Binding the leucine-rich helix of a guanylyltransferase

A glutamine sits among the leucines of one helix in the molybdenum cofactor guanylyltransferase of Lysobacter, offering a polar amide on an otherwise greasy patch. This patch is the target of a 68-residue minibinder. All structures and binding effects described here are computational predictions, with no experiment behind them.

Target sequence: MRDTMSQAFIGVVLAGGRSTRMGQDKALLELDGRSLLEHAVQLLRDAGASRVLVSGCYAGYDCIEDTVPGLGPVGGIASVASALPATHALFVAVDMTGLDHLLLLQLLAGLQGHRAARFAGQPLPWAARVDSSLKAATARLMQRSPAGVSMHALHAAVDGIDLPAGDGLAALRNVNTPQDWRNLPR

Starting binder: PSKLERELDELYEVSLKIDRGEISEEELEDLYSRMFSIFVSVAPGENKRVERLFDKVHKAYVRYRRSN

The predicted pose of the binder on its target:
Amino acid sequence: MRDTMSQAFIGVVLAGGRSTRMGQDKALLELDGRSLLEHAVQLLRDAGASRVLVSGCYAGYDCIEDTVPGLGPVGGIASVASALPATHALFVAVDMTGLDHLLLLQLLAGLQGHRAARFAGQPLPWAARVDSSLKAATARLMQRSPAGVSMHALHAAVDGIDLPAGDGLAALRNVNTPQDWRNLPR
Amino acid sequence: PSKLERELDELYEVSLKIDRGEISEEELEDLYSRMFSIFVSVAPGENKRVERLFDKVHKAYVRYRRSN
């Protein structure tokens, strides 16, 4: 029997946030002639995702909108999880331009014996087993504290593992302003 | 040479079949499994030889799966 790490996994881009910090939809901002959304989808394909879903509403993509808007990444994860059978998934944000597919594969390996994985100190990217336990955790968190729903709480609720951040994560950062765009490494 | 280096030498030689278009499905699955095990045993950035060889093998593996 082959190792479960050779199984198919689903890629998910969490793009449905209501960000207006840059005066427009962050997912549609361009880097090197492609939107951040396109970059994130390609990243998940390079990692080997069998299917890539987008949490949000974007023409030309396989989208799942949040059932309860305004809850951040946990709301998007809950909605996607409700639409999926039991599977493994990798969740990324659109604003993680320093992330590469090898880092995502390290996260996926963290699911061997665990329900979720993240790099220490980084709420995203996030690898998780999508099953009834995840669905129950998201539902409970969203019911208890809609204003306080966080990726940290979700990760803890499913007994997720933290992987060492290491020097290989130095390039991870979010793009939050037009100046950040000008300063991004190639 | 270390045990890791000898194993990487062996896996590198198998990987040349990718370049020649001569690798079977069973060989590619085995190569990927062995390289993945090595890859996850090192920290990100710790061993560039492991990362380069795994990246090559992973790209071939993804391409092969998508042809199924």

The glutamine is target Q106, flanked by L102, L103, L105 and A109. The binder meets this surface with its second and third helices and the loop between them. Each mutant is built from, and compared with, the best design so far, called the incumbent.

The first mutant is E29D/H58A/R65H. Binder E29 forms a salt bridge with target R2, H58 lies against target A47 and L105 and hydrogen-bonds to the A47 backbone, and R65 only grazes the target. The combination is predicted to diminish binding sharply, and no reliable complex emerges. Losing the histidine ring is a plausible cause, but the swaps cannot be separated.

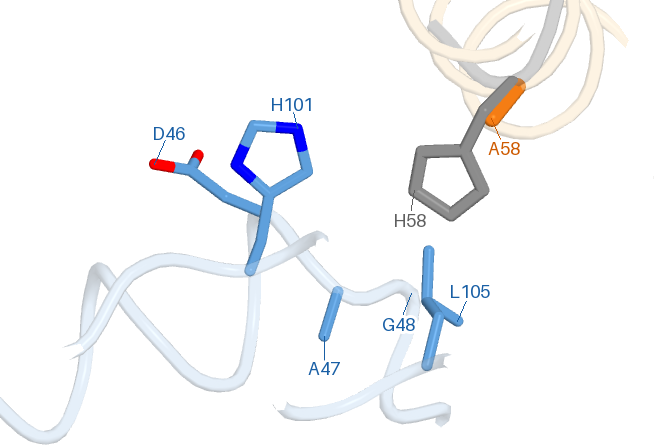
H58A overlaid on the starting pose, with the old side chain gray, the new one orange, and target D46, A47, G48, H101 and L105 blue. These views use one predicted model apiece and draw its polar contacts as dashes; the text counts only contacts that most of the models share.

F39L alters a binder residue that covers target L102, L105 and Q106, with a backbone hydrogen bond to Q106. It is predicted to diminish binding greatly. The model cannot place this mutant with confidence, suggesting that the starting design depends on the broad ring for its seating.

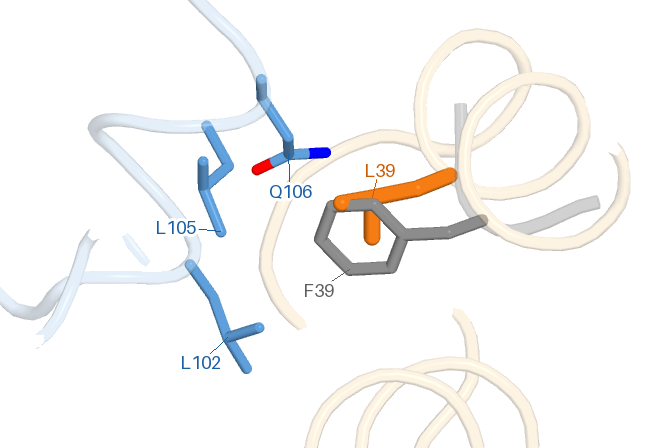
F39L beside target L102, L105 and Q106.

F39H puts an imidazole in place of the same phenyl ring, over the same leucines. This too is predicted to diminish binding severely, leaving the docking uncertain. Histidine is flat but smaller and more polar, and probably makes a poor substitute against hydrocarbon.

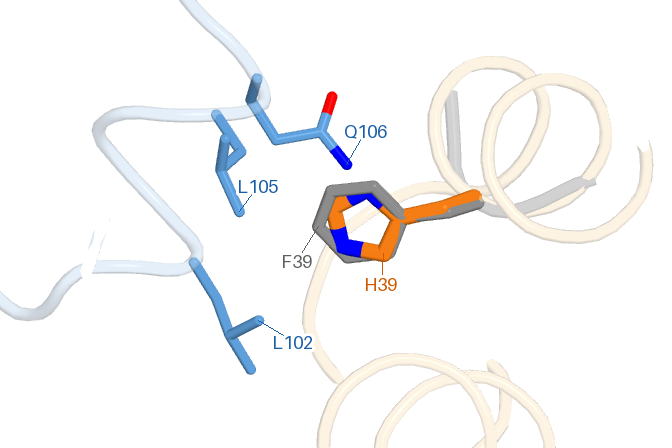
F39H overlaid on the starting pose, near target L102, L105 and Q106.

S37D adds a charge to the binder's second helix, where the serine has no lasting contact. Predicted binding is essentially unchanged, and the incumbent stays. The aspartate does form a salt bridge with target R2, but an exposed ion pair may barely repay the cost of displacing water.

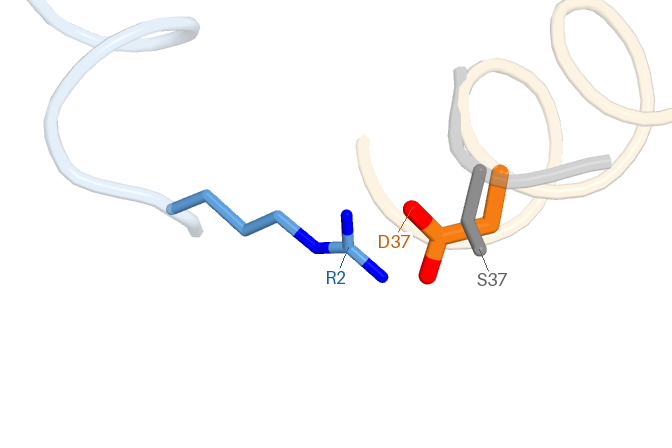
S37D with target R2.

F39T replaces the binder's ring over target L102, L105 and Q106 with a short, branched alcohol. The swap is predicted to diminish binding heavily, again without a dependable pose. All the replacements so far are smaller than phenylalanine, so lost coverage may be their shared problem in this background.

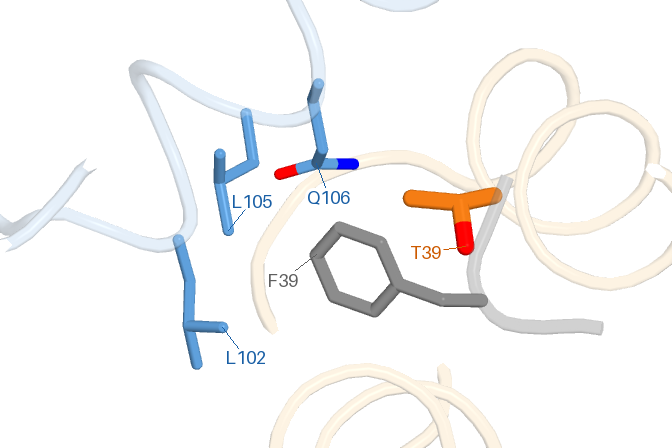
F39T facing target L102, L105 and Q106.

F54Y adds a hydroxyl to the ring in the binder's third helix that rests on target L102 and L105. Small as it is, the change is predicted to diminish binding drastically, and no trustworthy arrangement is found. The hydroxyl may lack room or a hydrogen-bonding partner near the leucines.

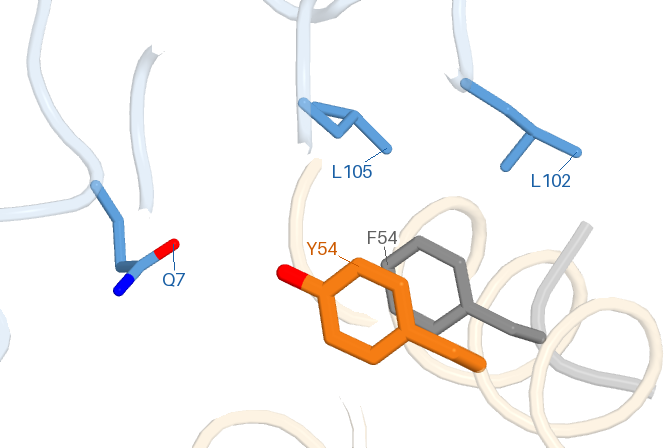
F54Y with target Q7, L102 and L105.

Y61R exchanges a binder tyrosine that just brushes target S6 for a long, flexible cation. It is predicted to boost binding, and the mutant becomes the incumbent. The arginine itself only skims target M5 and S6. Elsewhere, binder P44 reaches target A165, H58 moves its hydrogen bond from the backbone of target A47 to that of D46, and V62 eases off target G48. The gain may come from this resettling, since the arginine's own contacts do not explain it.

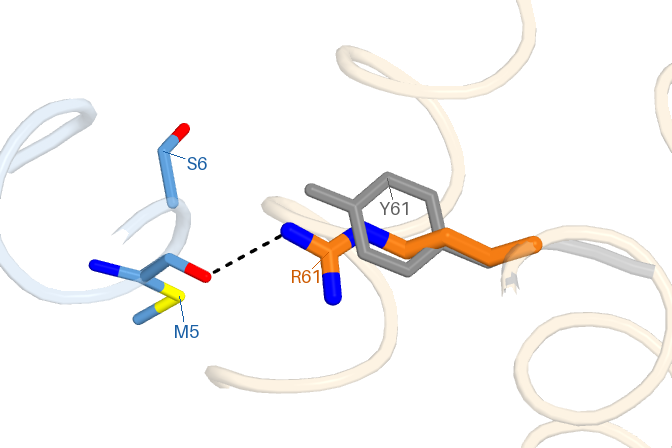
Y61R near target M5 and S6.

H58Q changes the binder histidine that now bonds to the target D46 backbone and leans on A47 and L105. The mutant is predicted to diminish binding markedly. Glutamine bonds to the backbones of both D46 and A47 and still touches L105, but the binder shifts: F36 leaves target M5, and the backbones of F39 and V42 lose target Q106. The rigid ring apparently sets a position that a flexible amide cannot hold.

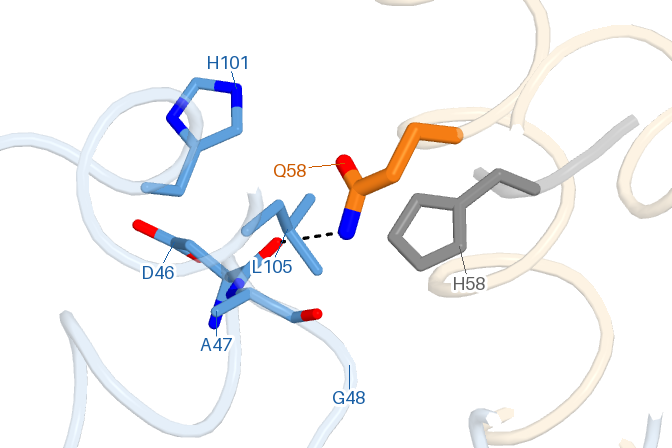
H58Q among target D46, A47, G48, H101 and L105.

F36M substitutes a flexible thioether for the binder ring lying on target M5 and A109. It is predicted to diminish binding. Methionine keeps M5 but loses A109, and binder P44 parts from target A165. A broad ring seems better able to cover the surface around the small alanine.

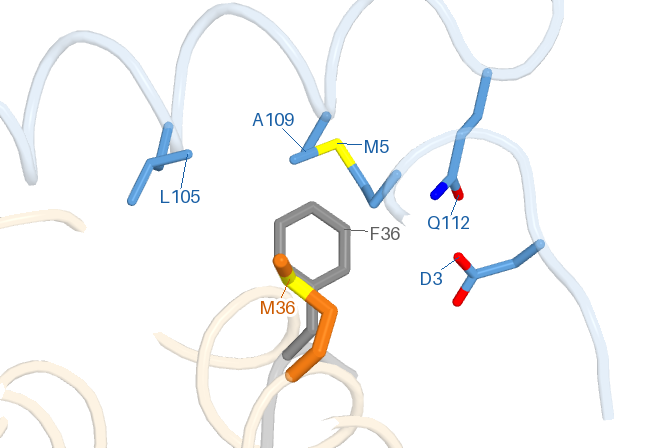
F36M with target D3, M5, L105, A109 and Q112.

In S37N/V40G/V62L, binder S37 has no steady partner, V40 rests on target A109, and V62 lightly touches target R45, D46 and G48. Together the swaps are predicted to boost binding, and all are carried into a new incumbent. Binder L62 settles against target D46, while N37 and G40 only graze target Q112 and A109, respectively. Binder Y32 and F36 gain contact with target S6, and F36 also reaches L108. Removing the valine at 40 may let the helix sit differently while the longer leucine extends the interface, but no single swap can be credited.

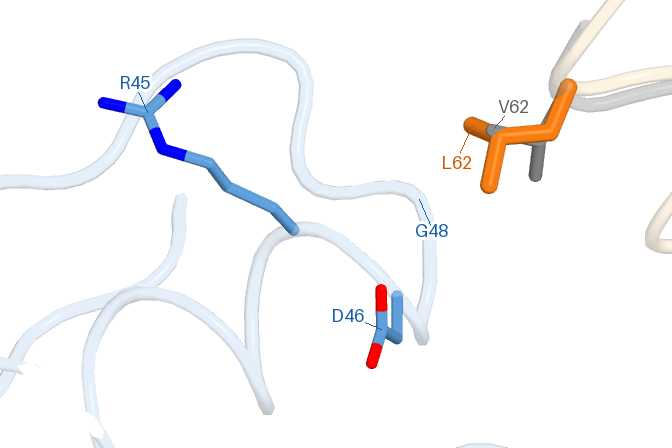
V62L beside target R45, D46 and G48.

F39L returns in this altered background, where the binder's phenylalanine still covers target L102, L105 and Q106 and its backbone bonds to Q106. This time the swap is predicted to boost binding, and it joins the incumbent. Leucine gives up L102 and the hydrogen bond, keeps L105 and Q106, and adds A109. Binder E51 takes over from D55 against target L102. The leucine now touches the alanine that V40 once covered, so the neighboring glycine may be what accommodates it, although the other intervening swaps could also matter.

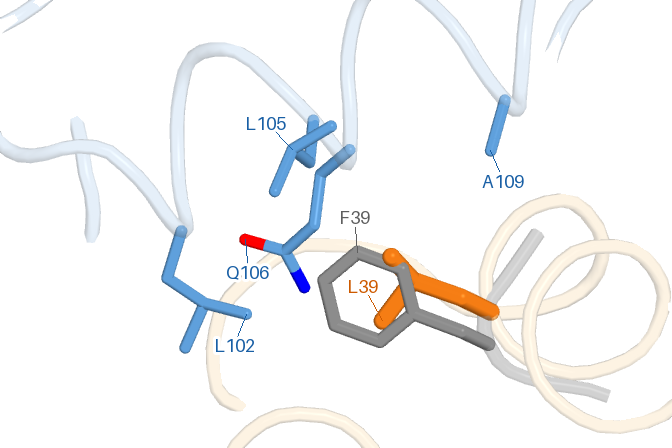
F39L with target L102, L105, Q106 and A109.

E51R reverses the charge of a binder residue that lies along target L102 and hydrogen-bonds to Q106. The reversal is predicted to diminish binding. Arginine keeps L102 and forms a salt bridge with target D100, and the backbones of binder L39 and P44 gain bonds to target Q106 and G168. However, the glutamate's bond is gone, L39 leaves target A109, and L62 leaves target D46. The new polar links apparently fail to make up for the disturbed fit.

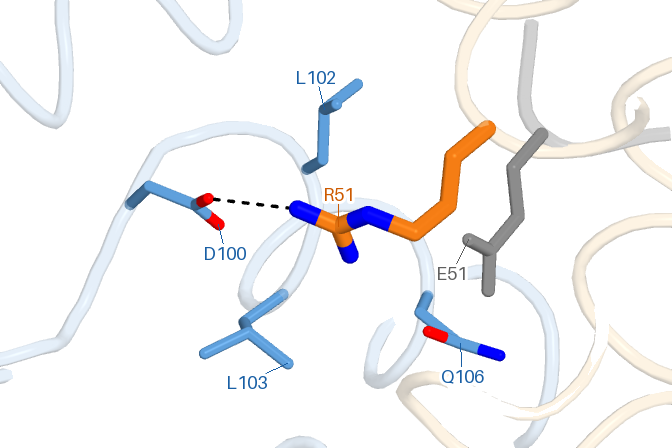
E51R near target D100, L102, L103 and Q106.

P44H/F54E/K59A spans the binder's loop and third helix. P44 nestles against target L103, Q106, F119 and A165, with a main-chain bond to D167; F54 covers target L102 and L105; K59 scarcely meets target H101. The trio is predicted to diminish binding substantially. H44 finds target L102 and G168 and bonds to Q106, but loses F119, A165 and D167. E54 retains only L102, A59 has no steady contact, and binder L39 slips off target A109. Either losing the proline's fit or putting a charge against the leucines could be responsible.

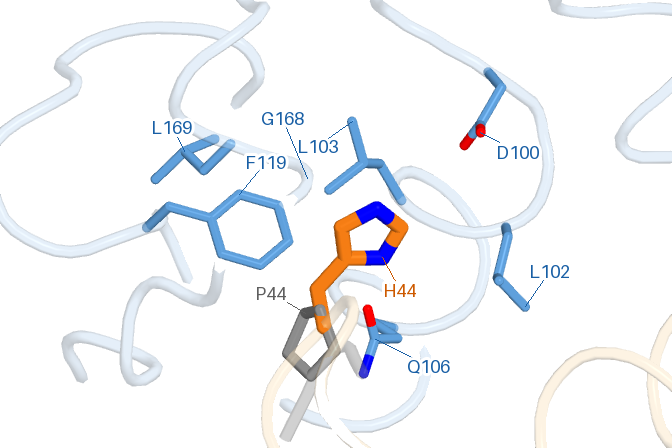
P44H with target D100, L102, L103, Q106, F119, G168 and L169.

Y32W/P44R/G45D changes the same binder proline, along with Y32, now only faintly touching target S6 and L105, and G45, which skirts target D167. It is predicted to diminish binding by a wide margin. W32 meets target Q7, and R44 pairs with target D100 but abandons F119 and A165. D45 bonds to the D167 backbone while bringing like charges together, and binder A43 and L39 lose target P164 and A109, respectively. The loop may need the shape that proline and glycine allow, though neither is tested alone.

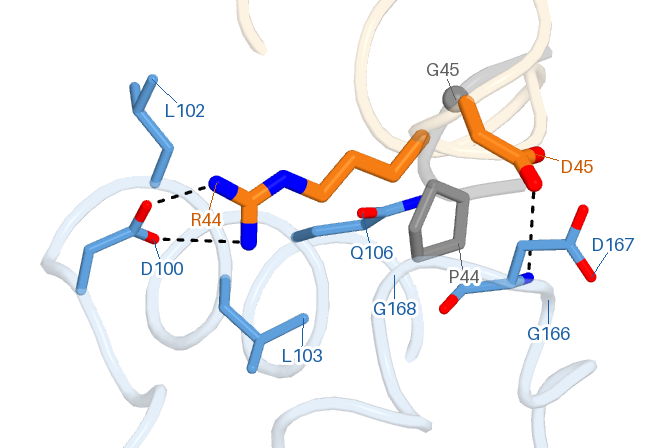
P44R and G45D near target D100, L102, L103, Q106 and G166 to G168.

R61I replaces the binder arginine, which in the current incumbent hydrogen-bonds to target Q7. The swap is predicted to diminish binding. Isoleucine lies against target M5 instead, and binder P44 gains a main-chain bond to target G168. This edge of the site seems to prefer a long hydrogen-bond donor to extra hydrophobic contact.

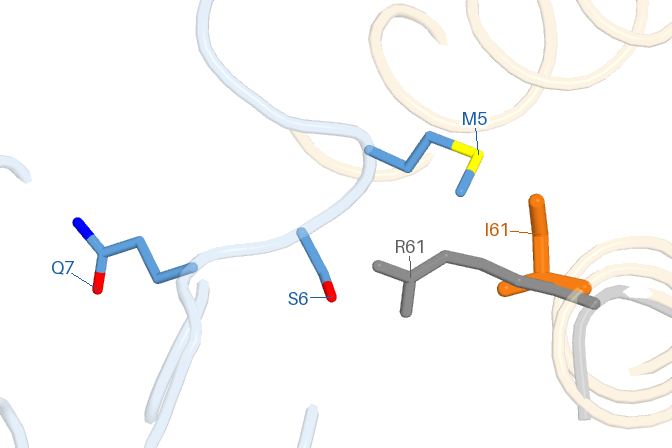
R61I beside target M5, S6 and Q7.

D55A/R61K/L62Y alters the binder's third helix, where D55 bonds to target H101, R61 bonds to target Q7, and L62 rests on target D46. The set is predicted to diminish binding. Alanine has no steady partner, lysine only brushes Q7, and tyrosine moves to target G48. The lost hydrogen bonds are a likely cost, but their share cannot be distinguished from the tyrosine's.

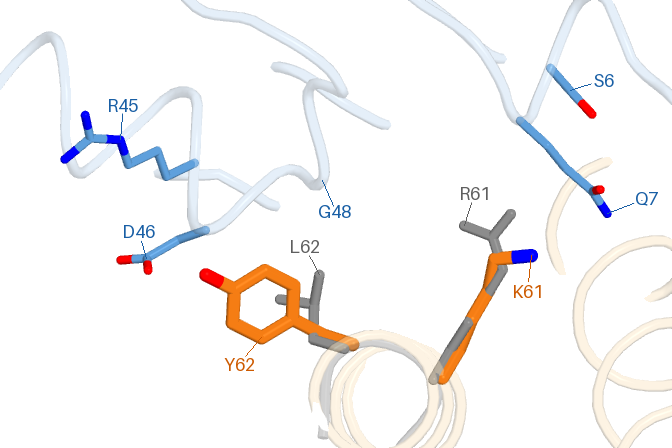
L62Y and R61K with target S6, Q7, R45, D46 and G48.

Y32E makes an acid of the binder tyrosine that lightly contacts target S6 and L105. It is predicted to diminish binding. Glutamate lies against target Q7, and nothing else changes appreciably, so the contacts offer no clear explanation.

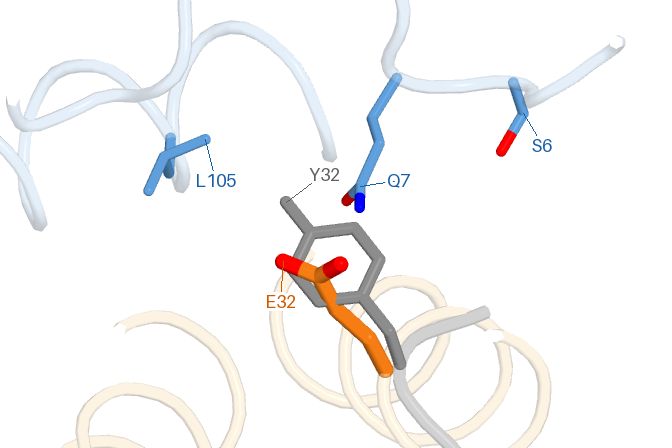
Y32E near target S6, Q7 and L105.

L39F/F54M/D55E revisits binder L39, on target L105, Q106 and A109; F54, on target L102 and L105; and D55, bonded to target H101. This mutant is predicted to diminish binding. F39 recovers its earlier contacts but gives up A109, E55 keeps the H101 bond and reaches L102, and M54 has no steady contact. Binder F36 and N37 engage target Q112, while E51 leaves target L102. The result fits the earlier preference for leucine beside G40, though losing the ring at 54 may matter as much.

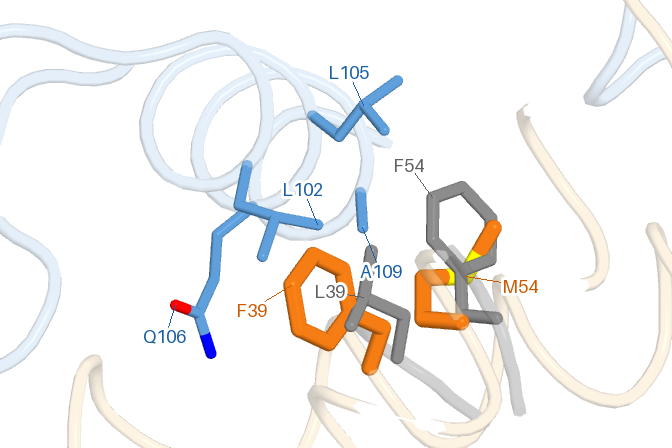
L39F and F54M facing target L102, L105, Q106 and A109.

The incumbent that remains is the best design overall. It carries S37N/F39L/V40G/Y61R/V62L, has a confidently modelled interface, and is predicted to bind far better than the starting binder.

Final binder: PSKLERELDELYEVSLKIDRGEISEEELEDLYSRMFNILGSVAPGENKRVERLFDKVHKARLRYRRSN

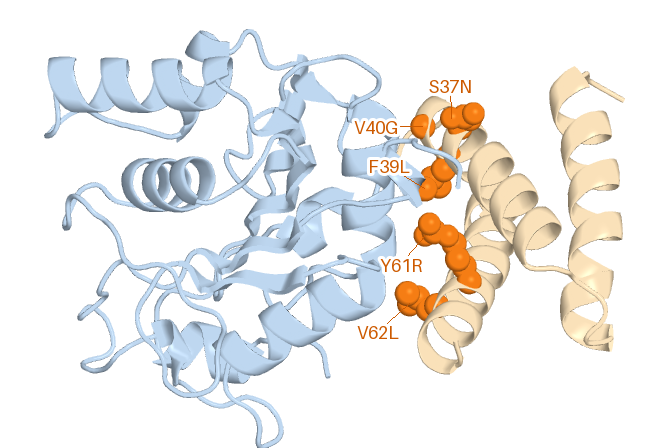
The final complex, with the target pale blue, the binder pale orange, and side chains that differ from the start as orange spheres.

The predictions favor a hydrophobic center over target L102, L105, L108 and A109, supplied by binder phenylalanines at 36 and 54 and a nonpolar residue at 39. That residue depends on its surroundings: phenylalanine suits the starting design, and leucine suits the later one with G40. Binder H58 appears to fix the pose against target D46, A47 and L105, while P44 fits against target L103, Q106, F119 and A165.

Around this center, the predictions favor binder E51 bonding to target Q106 and R61 reaching target Q7, with tyrosine kept at 32. Binder D55 at target H101 and L62 at target D46 also belong to the preferred arrangement, though neither is tested alone. The changes to avoid are polar groups against the leucines, flexible replacements for the rings at 36 and 58, and salt bridges to target R2 or D100 sought for their own sake, since none of those added brings a predicted gain.